Designing a minibinder against a Rhizobium loti HEPN protein

The target is a RiboL-PSP-HEPN domain-containing protein from Rhizobium loti.

Target sequence: MEQDISLFILAAAKFEFFLVNRDIRFAHVTNVRGIRAVTGVNWSVIAVDVENRFPFASFDFAGRGILIFKETVPQYLTVAWGGALKWDSDNVPIDSWDRLLARSYAQLRNNVAHGNKHQMPAPFTYQRTLEFLPAGHALMDFVATQVFDEADWNTPIFN

Starting binder sequence: MSEEEKKVLIKELKFQIKLYENRIKVVKEAHKNGDMTPEDFEFALDYLEDVIDSFEYGIELLEQ

Backbone model:
């Protein structure tokens, strides 16, 4: 189970690398003369390409194994009044690829990347992360292979 | 997961860390040369260190 989190972290890194190397428009960059540093993924730009090939309104989310991202947003950790940590959700409707990628998927990635705190408040649940991991892999694979025609995006670097 | 598979995955995560450490070097050099505002430098550095932390977390999980 912890190994599934490590697999996801690595897959997400390869997915991000693939996207920003395919088209620099898919990256947020800090662009100073002669220097460009990638500071994130531009999900809104990517979502346009996804929508053009696979319109959101008619997409088979259940058949692709990503329905959970449309129906629920992963909870996110906030600082409550008085400094205590709490899990929160804004329940924003996921009605576009932009929201699915930028709100639902990106929140899962952030939660996994920062969810190694052993003493998290009780609302954070290990089970909820496990529910989203298979869908996260399915989403990354769908985008890379079906939208951008890249079958090799997650190929191991080492033997 | 077999021990051999864990070793490969750890090696891949360490490779990712080195890639991101190299990006940090580029950003630090740009900052030294005055090619980057303090705000942009802090934002980029925070992002890159955050990503490295996630890879280190992934390695920790495989080694326990």
């Amino acid at each position: 189970m912890e190994q599934d989190i490590s697999l996801f972290i690595l897959a997400a890194a390869k997915f991000e690398f693939f996207l920003v190397n395919r088209d620099i428009r898919f990256a947020h960059v800090t662009n100073v003369r002669g220097i460009r540093a990638v500071t994130g993924v531009n999900w809104s730009v990517i979502a346009v390409d996804v929508e053009n090939r696979f319109p959101f309104a008619s997409f088979d989310f259940a058949g692709r194994g990503i329905l959970i991202f449309k129906e629920t947003v992963p909870q996110y950790l906030t600082v409550a009044w008085g400094g205590a940590l709490k899990w929160d959700s804004d329940n924003v409707p996921i009605d576009s690829w932009d929201r699915l990628l930028a709100r639902s998927y990106a929140q899962l990635r952030n939660n996994v990347a920062h969810g190694n705190k052993h003493q998290m408040p009780a609302p954070f649940t290990y089970q909820r992360t496990l529910e989203f991991l298979p869908a996260g892999h399915a989403l990354m694979d769908f985008v890379a292979t079906q939208v951008f025609d890249e079958a090799d995006w997650n190929t191991p670097i080492f033997n | 997961m077999s021990e051999e598979e864990k070793k490969v995955l750890i090696k891949e995560l360490k490779f990712q860390i080195k890639l991101y450490e190299n990006r940090i070097k580029v950003v630090k050099e740009a900052h030294k040369n005055g090619d980057m505002t303090p705000e942009d430098f802090e934002f980029a550095l925070d992002y890159l260190e955050d990503v490295i932390d996630s890879f280190e977390y992934g390695i920790e999980l495989l080694e326990q």

Every structure and every effect on binding described here comes from computation rather than measurement.

Q: What happens when the starting binder takes Tyr20 to His in its first helix, with Phe43 to Glu and Leu61 to Ala in its second?

A: Predicted binding is weaker, so the starting design remains the reference, the one on which changes are made and judged. Phe43 lay against target Thr39 and Leu61 against target Glu2 and Ile5, while Tyr20 only grazed target Glu16. Losing nonpolar surface may be the cost, but the candidate cannot be placed reliably on the target, so its contacts are unknown.

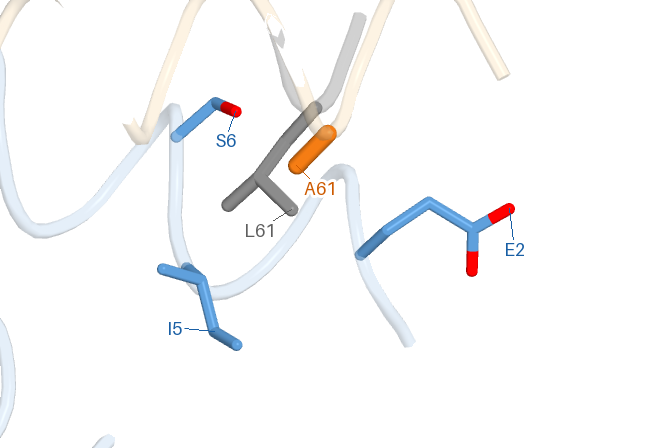
Binder Leu61 to Ala, with the old side chain in gray, the new one in orange and target Glu2, Ile5 and Ser6 in blue. Only one of the repeated predictions is pictured each time, with dashes for its possible hydrogen bonds; the discussion ignores those that don't recur across predictions.

Q: How about Met1 to Gln at the binder's N-terminus, with Phe55 to Gly and Leu62 to Tyr in the second helix?

A: This candidate is a far better predicted binder and becomes the reference. Gln1 keeps a hydrogen bond to target Gln3 but leaves Leu7, and Tyr62 meets target Gln3 and Ser6 as leucine did. Gly55 gives up nearly all of the ring's contact with target Ile9 and Ala13. Meanwhile, binder Gln16, Leu19 and Tyr20 engage target Lys14, Phe17 and the Ala13 backbone, respectively. Removing the bulky ring may let the first helix settle closer, though no change is tested alone.

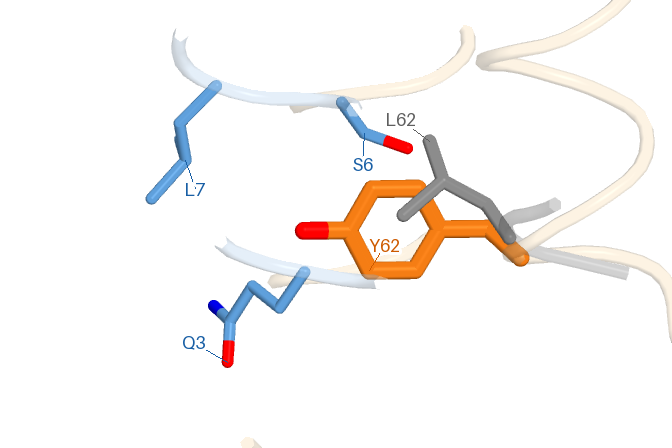
Binder Leu62 to Tyr, beside target Gln3, Ser6 and Leu7.

Q: What comes of Glu12 to Ile and Arg23 to Tyr in the first helix, with Met36 to Gln in the connecting loop?

A: They are predicted to diminish binding greatly and are dropped. Glu12 formed a salt bridge with target Lys14 and hydrogen bonds to the backbone of Ile157 and Phe158, which an isoleucine side chain cannot do. Arg23 touched target Phe17 and Val38 and bonded to Asn21, while Met36 touched target Thr30. Lost polar pairing is a plausible cause, but the new complex is too uncertain to inspect.

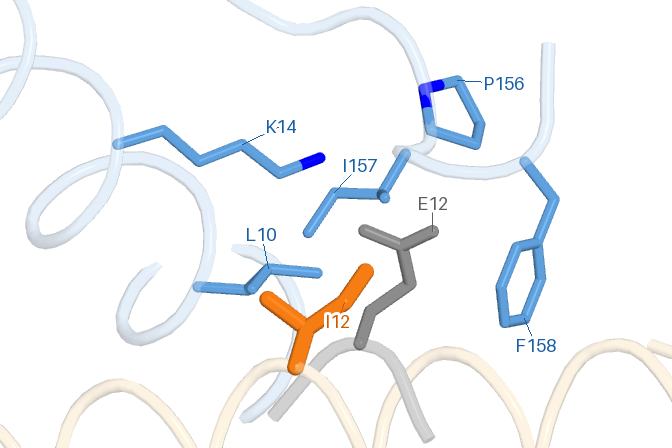
Binder Glu12 to Ile, among target Leu10, Lys14, Pro156, Ile157 and Phe158.

Q: What if the second helix takes Leu48 to Lys, Ser54 to Leu and Tyr57 to Ser?

A: Predicted binding is much weaker, and the reference stands. Lys48 gains a hydrogen bond to the backbone of target Thr39, and Leu54 keeps serine's contacts with target Ile9 and Ala113, but Ser57 loses the tyrosine's hold on target Asn116. The binder also shifts, loosening Glu12 from target Ile157 and Phe158. That disturbance may outweigh the new contacts.

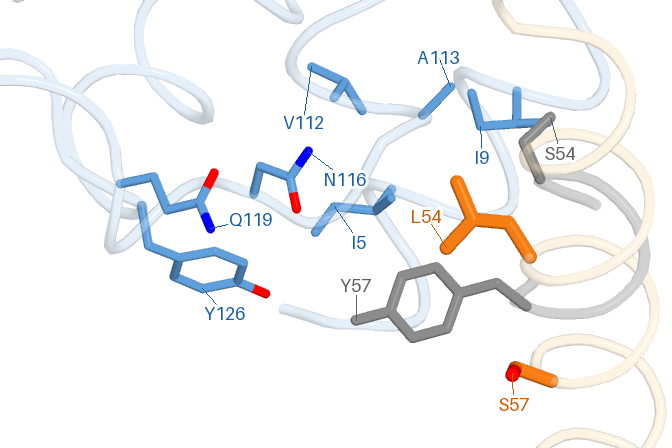
Binder Ser54 to Leu and Tyr57 to Ser, with target residues including Ile9, Ala113 and Asn116.

Q: How does the binder fare with Phe15 to Ile in the first helix, plus Val51 to Ile and Tyr57 to Gly in the second?

A: It is a far poorer predicted binder and is set aside. Phe15 rested on target Ile157 and Phe158, Tyr57 met target Asn116, and Val51 just brushed target Ala13. Both rings disappear, and glycine can destabilize a helix, but without a dependable model of this complex the cause stays open.

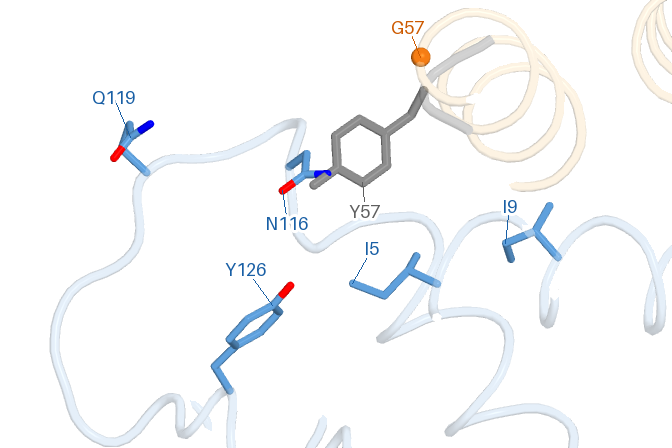
Binder Tyr57 to Gly, with target Ile5, Ile9, Asn116, Gln119 and Tyr126.

Q: What does Phe15 to His do on its own?

A: Predicted binding is about the same, so Phe15 stays. Histidine lies against target Ile157 and Phe158 just as phenylalanine does, suggesting that a smaller, more polar ring can also cover this nonpolar end of the target chain.

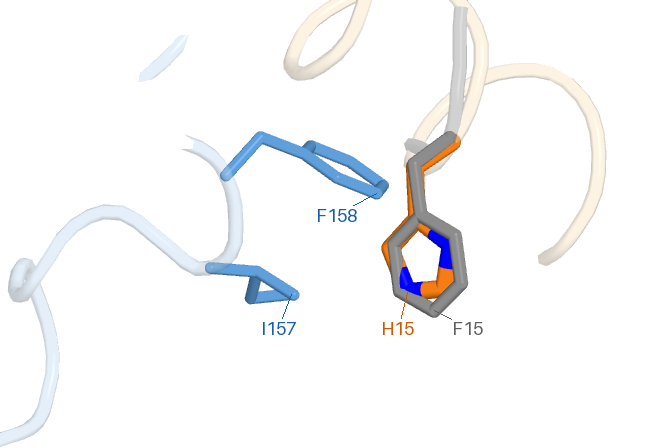
Binder Phe15 to His, next to target Ile157 and Phe158.

Q: And Leu19 to Phe in the first helix, with Asp40 to Glu in the second?

A: The pair is predicted to diminish binding sharply and is not kept. Leu19 sat against target Phe17, whereas Asp40 hardly reached target Thr30. A larger, rigid ring at position 19 could crowd the target, but the candidate's placement is unreliable and neither change is isolated.

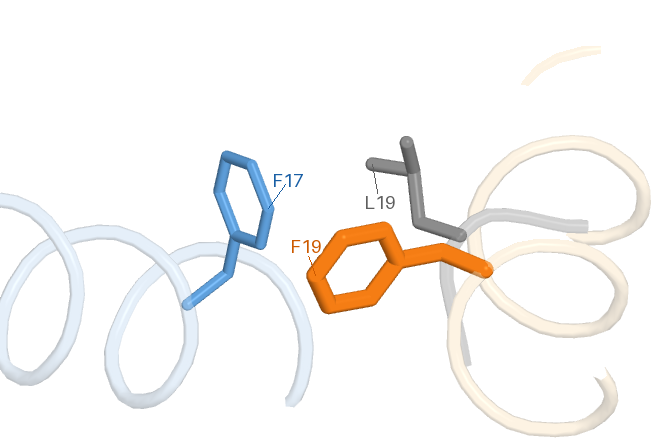
Binder Leu19 to Phe, beside target Phe17.

Q: What is the effect of Leu13 to His in the first helix?

A: Predicted binding is stronger, and this candidate becomes the reference. Leucine touched target Leu10. Histidine keeps that contact, adds target Ile9, and hydrogen bonds to both the side chain and backbone of target Ser6. Its ring probably suits this spot because it offers a flat face to the nonpolar residues and nitrogens to the serine. Binder Tyr57 and Leu61 also gain contact with target Ile9 and Ser6, respectively.

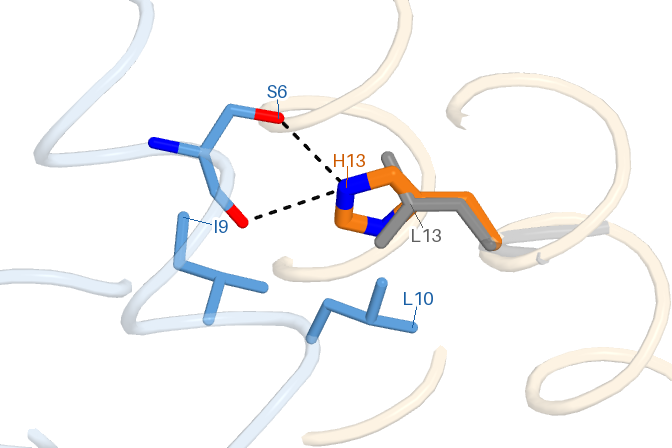
Binder Leu13 to His, with target Ser6, Ile9 and Leu10.

Q: What follows from combining Phe15 to Leu with Leu61 to Glu?

A: The result is a much poorer predicted binder, and the reference is unchanged. Position 15 loses the ring that met target Ile157 and Phe158. Position 61, previously against target Glu2, Ile5 and Ser6, gains a negative charge that Glu2 might repel. Either could matter, since no trustworthy arrangement emerges for this candidate.

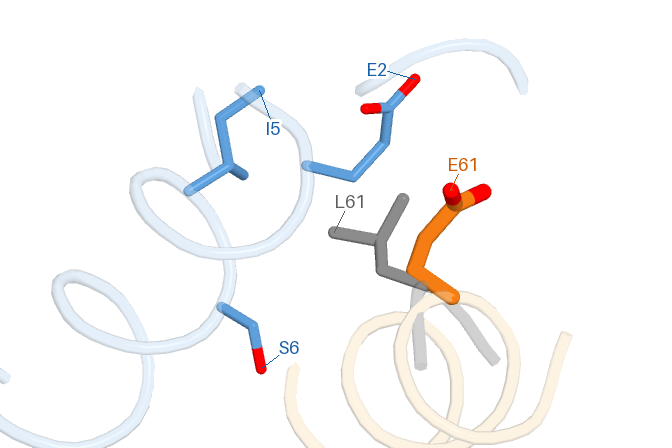
Binder Leu61 to Glu, laid onto the earlier design's pose, near target Glu2, Ile5 and Ser6.

Q: How do Glu12 to Asp and Val26 to Thr, both in the first helix, affect binding?

A: They are predicted to diminish it, and neither is kept. Asp12 preserves the salt bridge to target Lys14 but loses the contacts and backbone hydrogen bonds with Ile157 and Phe158. Thr26 meets target Ala37 as valine did. The likelier problem is that aspartate has the charge but not the reach of glutamate.

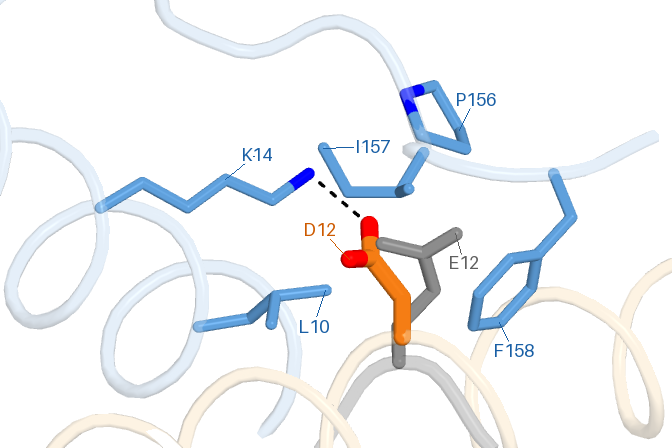
Binder Glu12 to Asp, with target Leu10, Lys14, Pro156, Ile157 and Phe158.

Q: What about Asp50 to Asn, Tyr57 to Leu and Leu61 to Thr along the second helix?

A: Predicted binding hardly moves, and the reference stands. Asn50 forms a hydrogen bond with target His114, which aspartate only skimmed. Leu57 makes fainter contact with target Ile9 than tyrosine did, and Thr61 keeps target Glu2 and Ser6 but loses Ile5. Gains and losses may cancel.

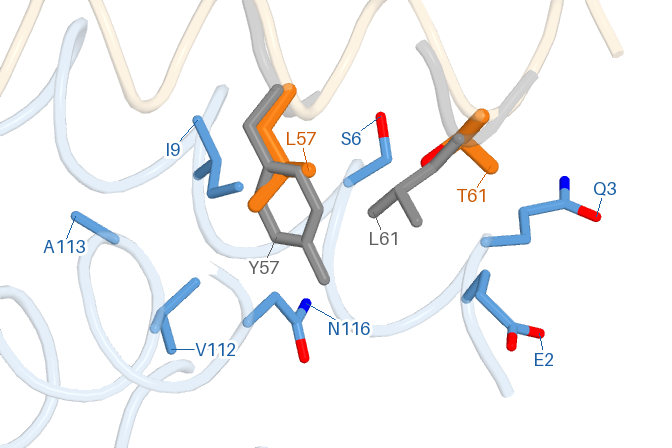
Binder Tyr57 to Leu and Leu61 to Thr, with target residues including Glu2, Ser6, Ile9 and Asn116.

Q: What happens with Tyr62 to Phe, near the end of the second helix?

A: The candidate is an equally good predicted binder, or nearly so, and Tyr62 stays. Both rings lie against target Gln3 and Ser6, so the hydroxyl appears to add little in this reference.

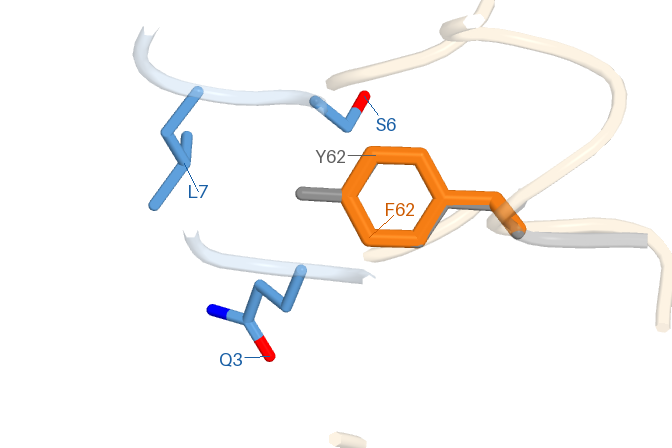
Binder Tyr62 to Phe, beside target Gln3, Ser6 and Leu7.

Q: And Ser54 to Ala in the same helix?

A: Predicted binding is essentially unchanged, and serine is retained. Either small side chain touches target Ala113, and that contact does not seem to need a hydroxyl.

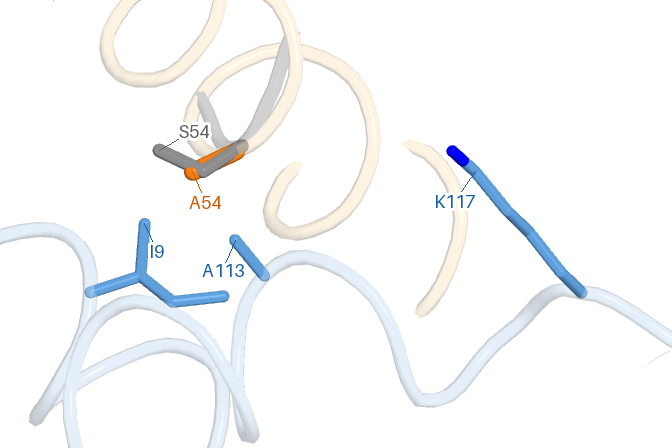
Binder Ser54 to Ala, near target Ile9, Ala113 and Lys117.

Q: What does Tyr20 to Ile do in the first helix?

A: This single change makes a far poorer predicted binder and is discarded. Tyrosine covered target Ala13 and Phe17 and hydrogen bonded to their backbone, whereas isoleucine makes no lasting contact with the target. Binder Val26 also loses target Ala37. The shorter, branched side chain apparently cannot span the gap, and it has no hydroxyl to offer.

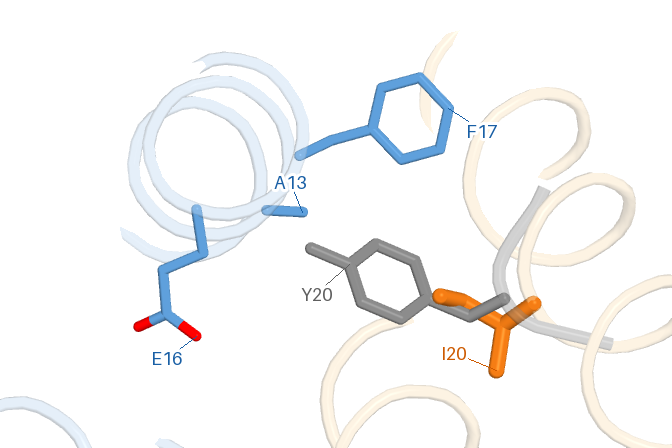
Binder Tyr20 to Ile, with target Ala13, Glu16 and Phe17.

Q: How about Gln64 to Arg at the binder's C-terminus?

A: Predicted binding stays level, so the change is not carried forward. Glutamine had no consistent partner, and arginine forms a salt bridge with target Glu2. A charge pair at a chain end may be too mobile and exposed to water to contribute much.

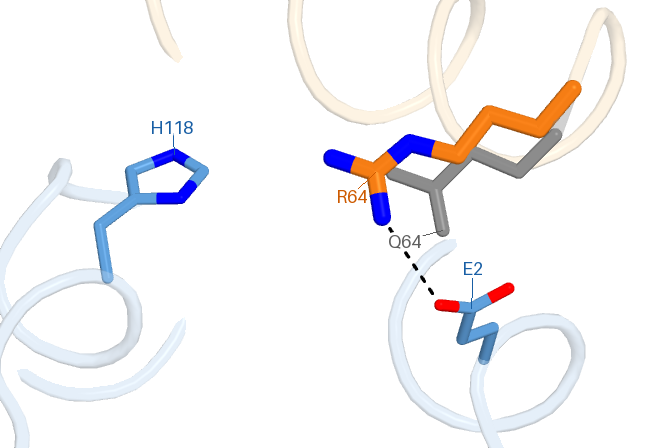
Binder Gln64 to Arg, with target Glu2 and His118.

Q: What comes of Phe43 to Glu together with Gly58 to Leu in the second helix?

A: The pair is predicted to boost binding and gives a new reference. Gly58 made a backbone hydrogen bond to target Ser6, and Leu58 instead lays a side chain against target Glu2 and Ser6. Glu43 gives up the ring's contacts with target His28 and Thr39 and only grazes Asn110. The binder shifts, and its Arg23 now touches target Thr39 and bonds to the Val38 backbone, while its His13 loses the bond to the target's Ser6 backbone. Filling space at 58 and freeing it at 43 may both help, but their effects cannot be separated.

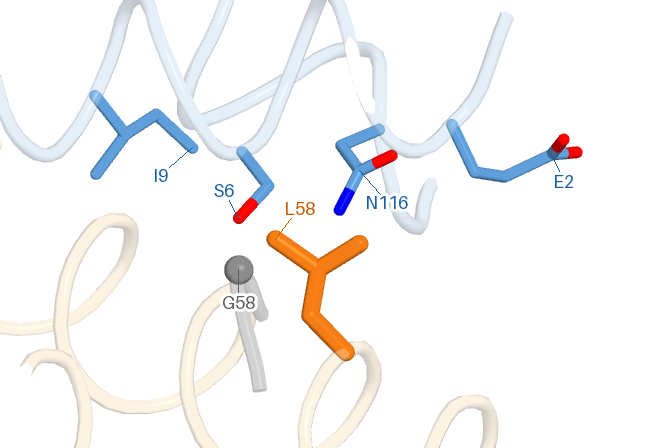
Binder Gly58 to Leu, among target Glu2, Ser6, Ile9 and Asn116.

Q: What is the effect of Glu12 to Met alone?

A: Predicted binding is weaker, and glutamate stays. Methionine still reaches target Leu10 and Phe158, but loses Pro156, the Lys14 salt bridge and the hydrogen bond to the Ile157 backbone. Taken with the aspartate candidate, this suggests that the position needs both length and a carboxylate.

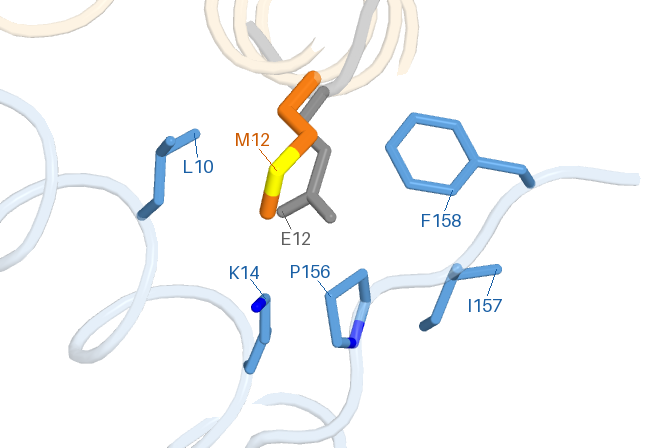
Binder Glu12 to Met, with target Leu10, Lys14, Pro156, Ile157 and Phe158.

Q: How does the binder fare with Gln1 to Tyr at the N-terminus, Glu29 to Gln in the first helix and Tyr47 to Trp in the second?

A: Predicted binding is far weaker, and the reference holds. Tyr1 still meets target Gln3 and adds Leu7, Gln29 stays on target Val32, and Trp47 keeps target Arg109, Asn110 and Ala113. Elsewhere, binder His13 and Tyr62 draw away from target Ile9 and Ser6, while binder Tyr20 and Arg23 gain polar contacts with target Glu16. These contacts do not explain so large a drop.

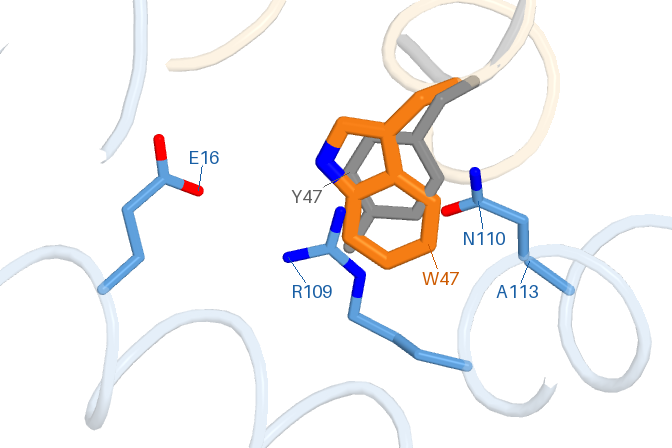
Binder Tyr47 to Trp, with target Glu16, Arg109, Asn110 and Ala113.

The best design overall carries Met1 to Gln, Leu13 to His, Phe43 to Glu, Phe55 to Gly, Gly58 to Leu and Leu62 to Tyr. It is a far better predicted binder than the start, and its interface is modelled with confidence.

Final binder sequence: QSEEEKKVLIKEHKFQIKLYENRIKVVKEAHKNGDMTPEDFEEALDYLEDVIDSGEYLIELYEQ

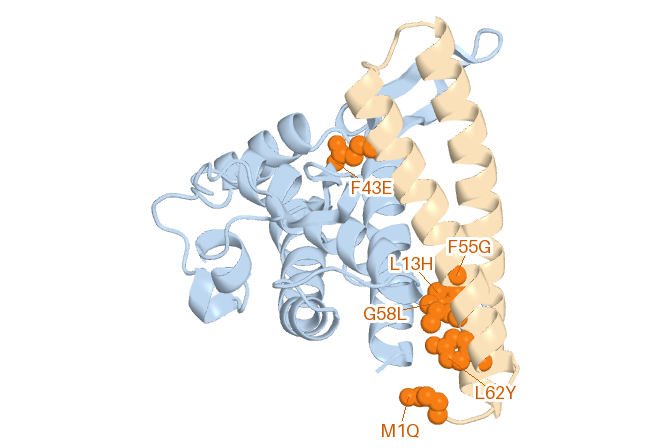
The whole final complex, with the target in pale blue, the binder in pale orange and the side chains that differ from the start as orange spheres.

Against this target, the predictions favor a first helix that combines nonpolar contact with well-placed polar groups. The clearest cases are binder Glu12, reaching target Lys14 and the Ile157 backbone; binder His13, joining target Ser6 to Ile9 and Leu10; and binder Tyr20, covering target Ala13 and Phe17. A ring at binder position 15, phenylalanine or histidine, suits target Ile157 and Phe158.

In the second helix, the predictions favor Gly55 with Tyr62, and Leu58 with Glu43, although these arrived only in groups and Glu43 also appeared in a poorer candidate. Binder Tyr47, Asp50, Asp53, Ser54 and Tyr57 line the target stretch from Arg109 to Lys117. Alanine at 54 and phenylalanine at 62 were tolerated when tried, and an extra salt bridge from the binder's C-terminus brought no clear predicted gain.

The predictions argue most directly against removing the carboxylate at binder position 12 or trading Tyr20 for isoleucine. With less certainty, because the changes came in combination, they also discourage a shorter acid at 12, aliphatic side chains at 15, more bulk at 19, 47 or 54, very small residues at 57, and a negative charge at 61 beside target Glu2.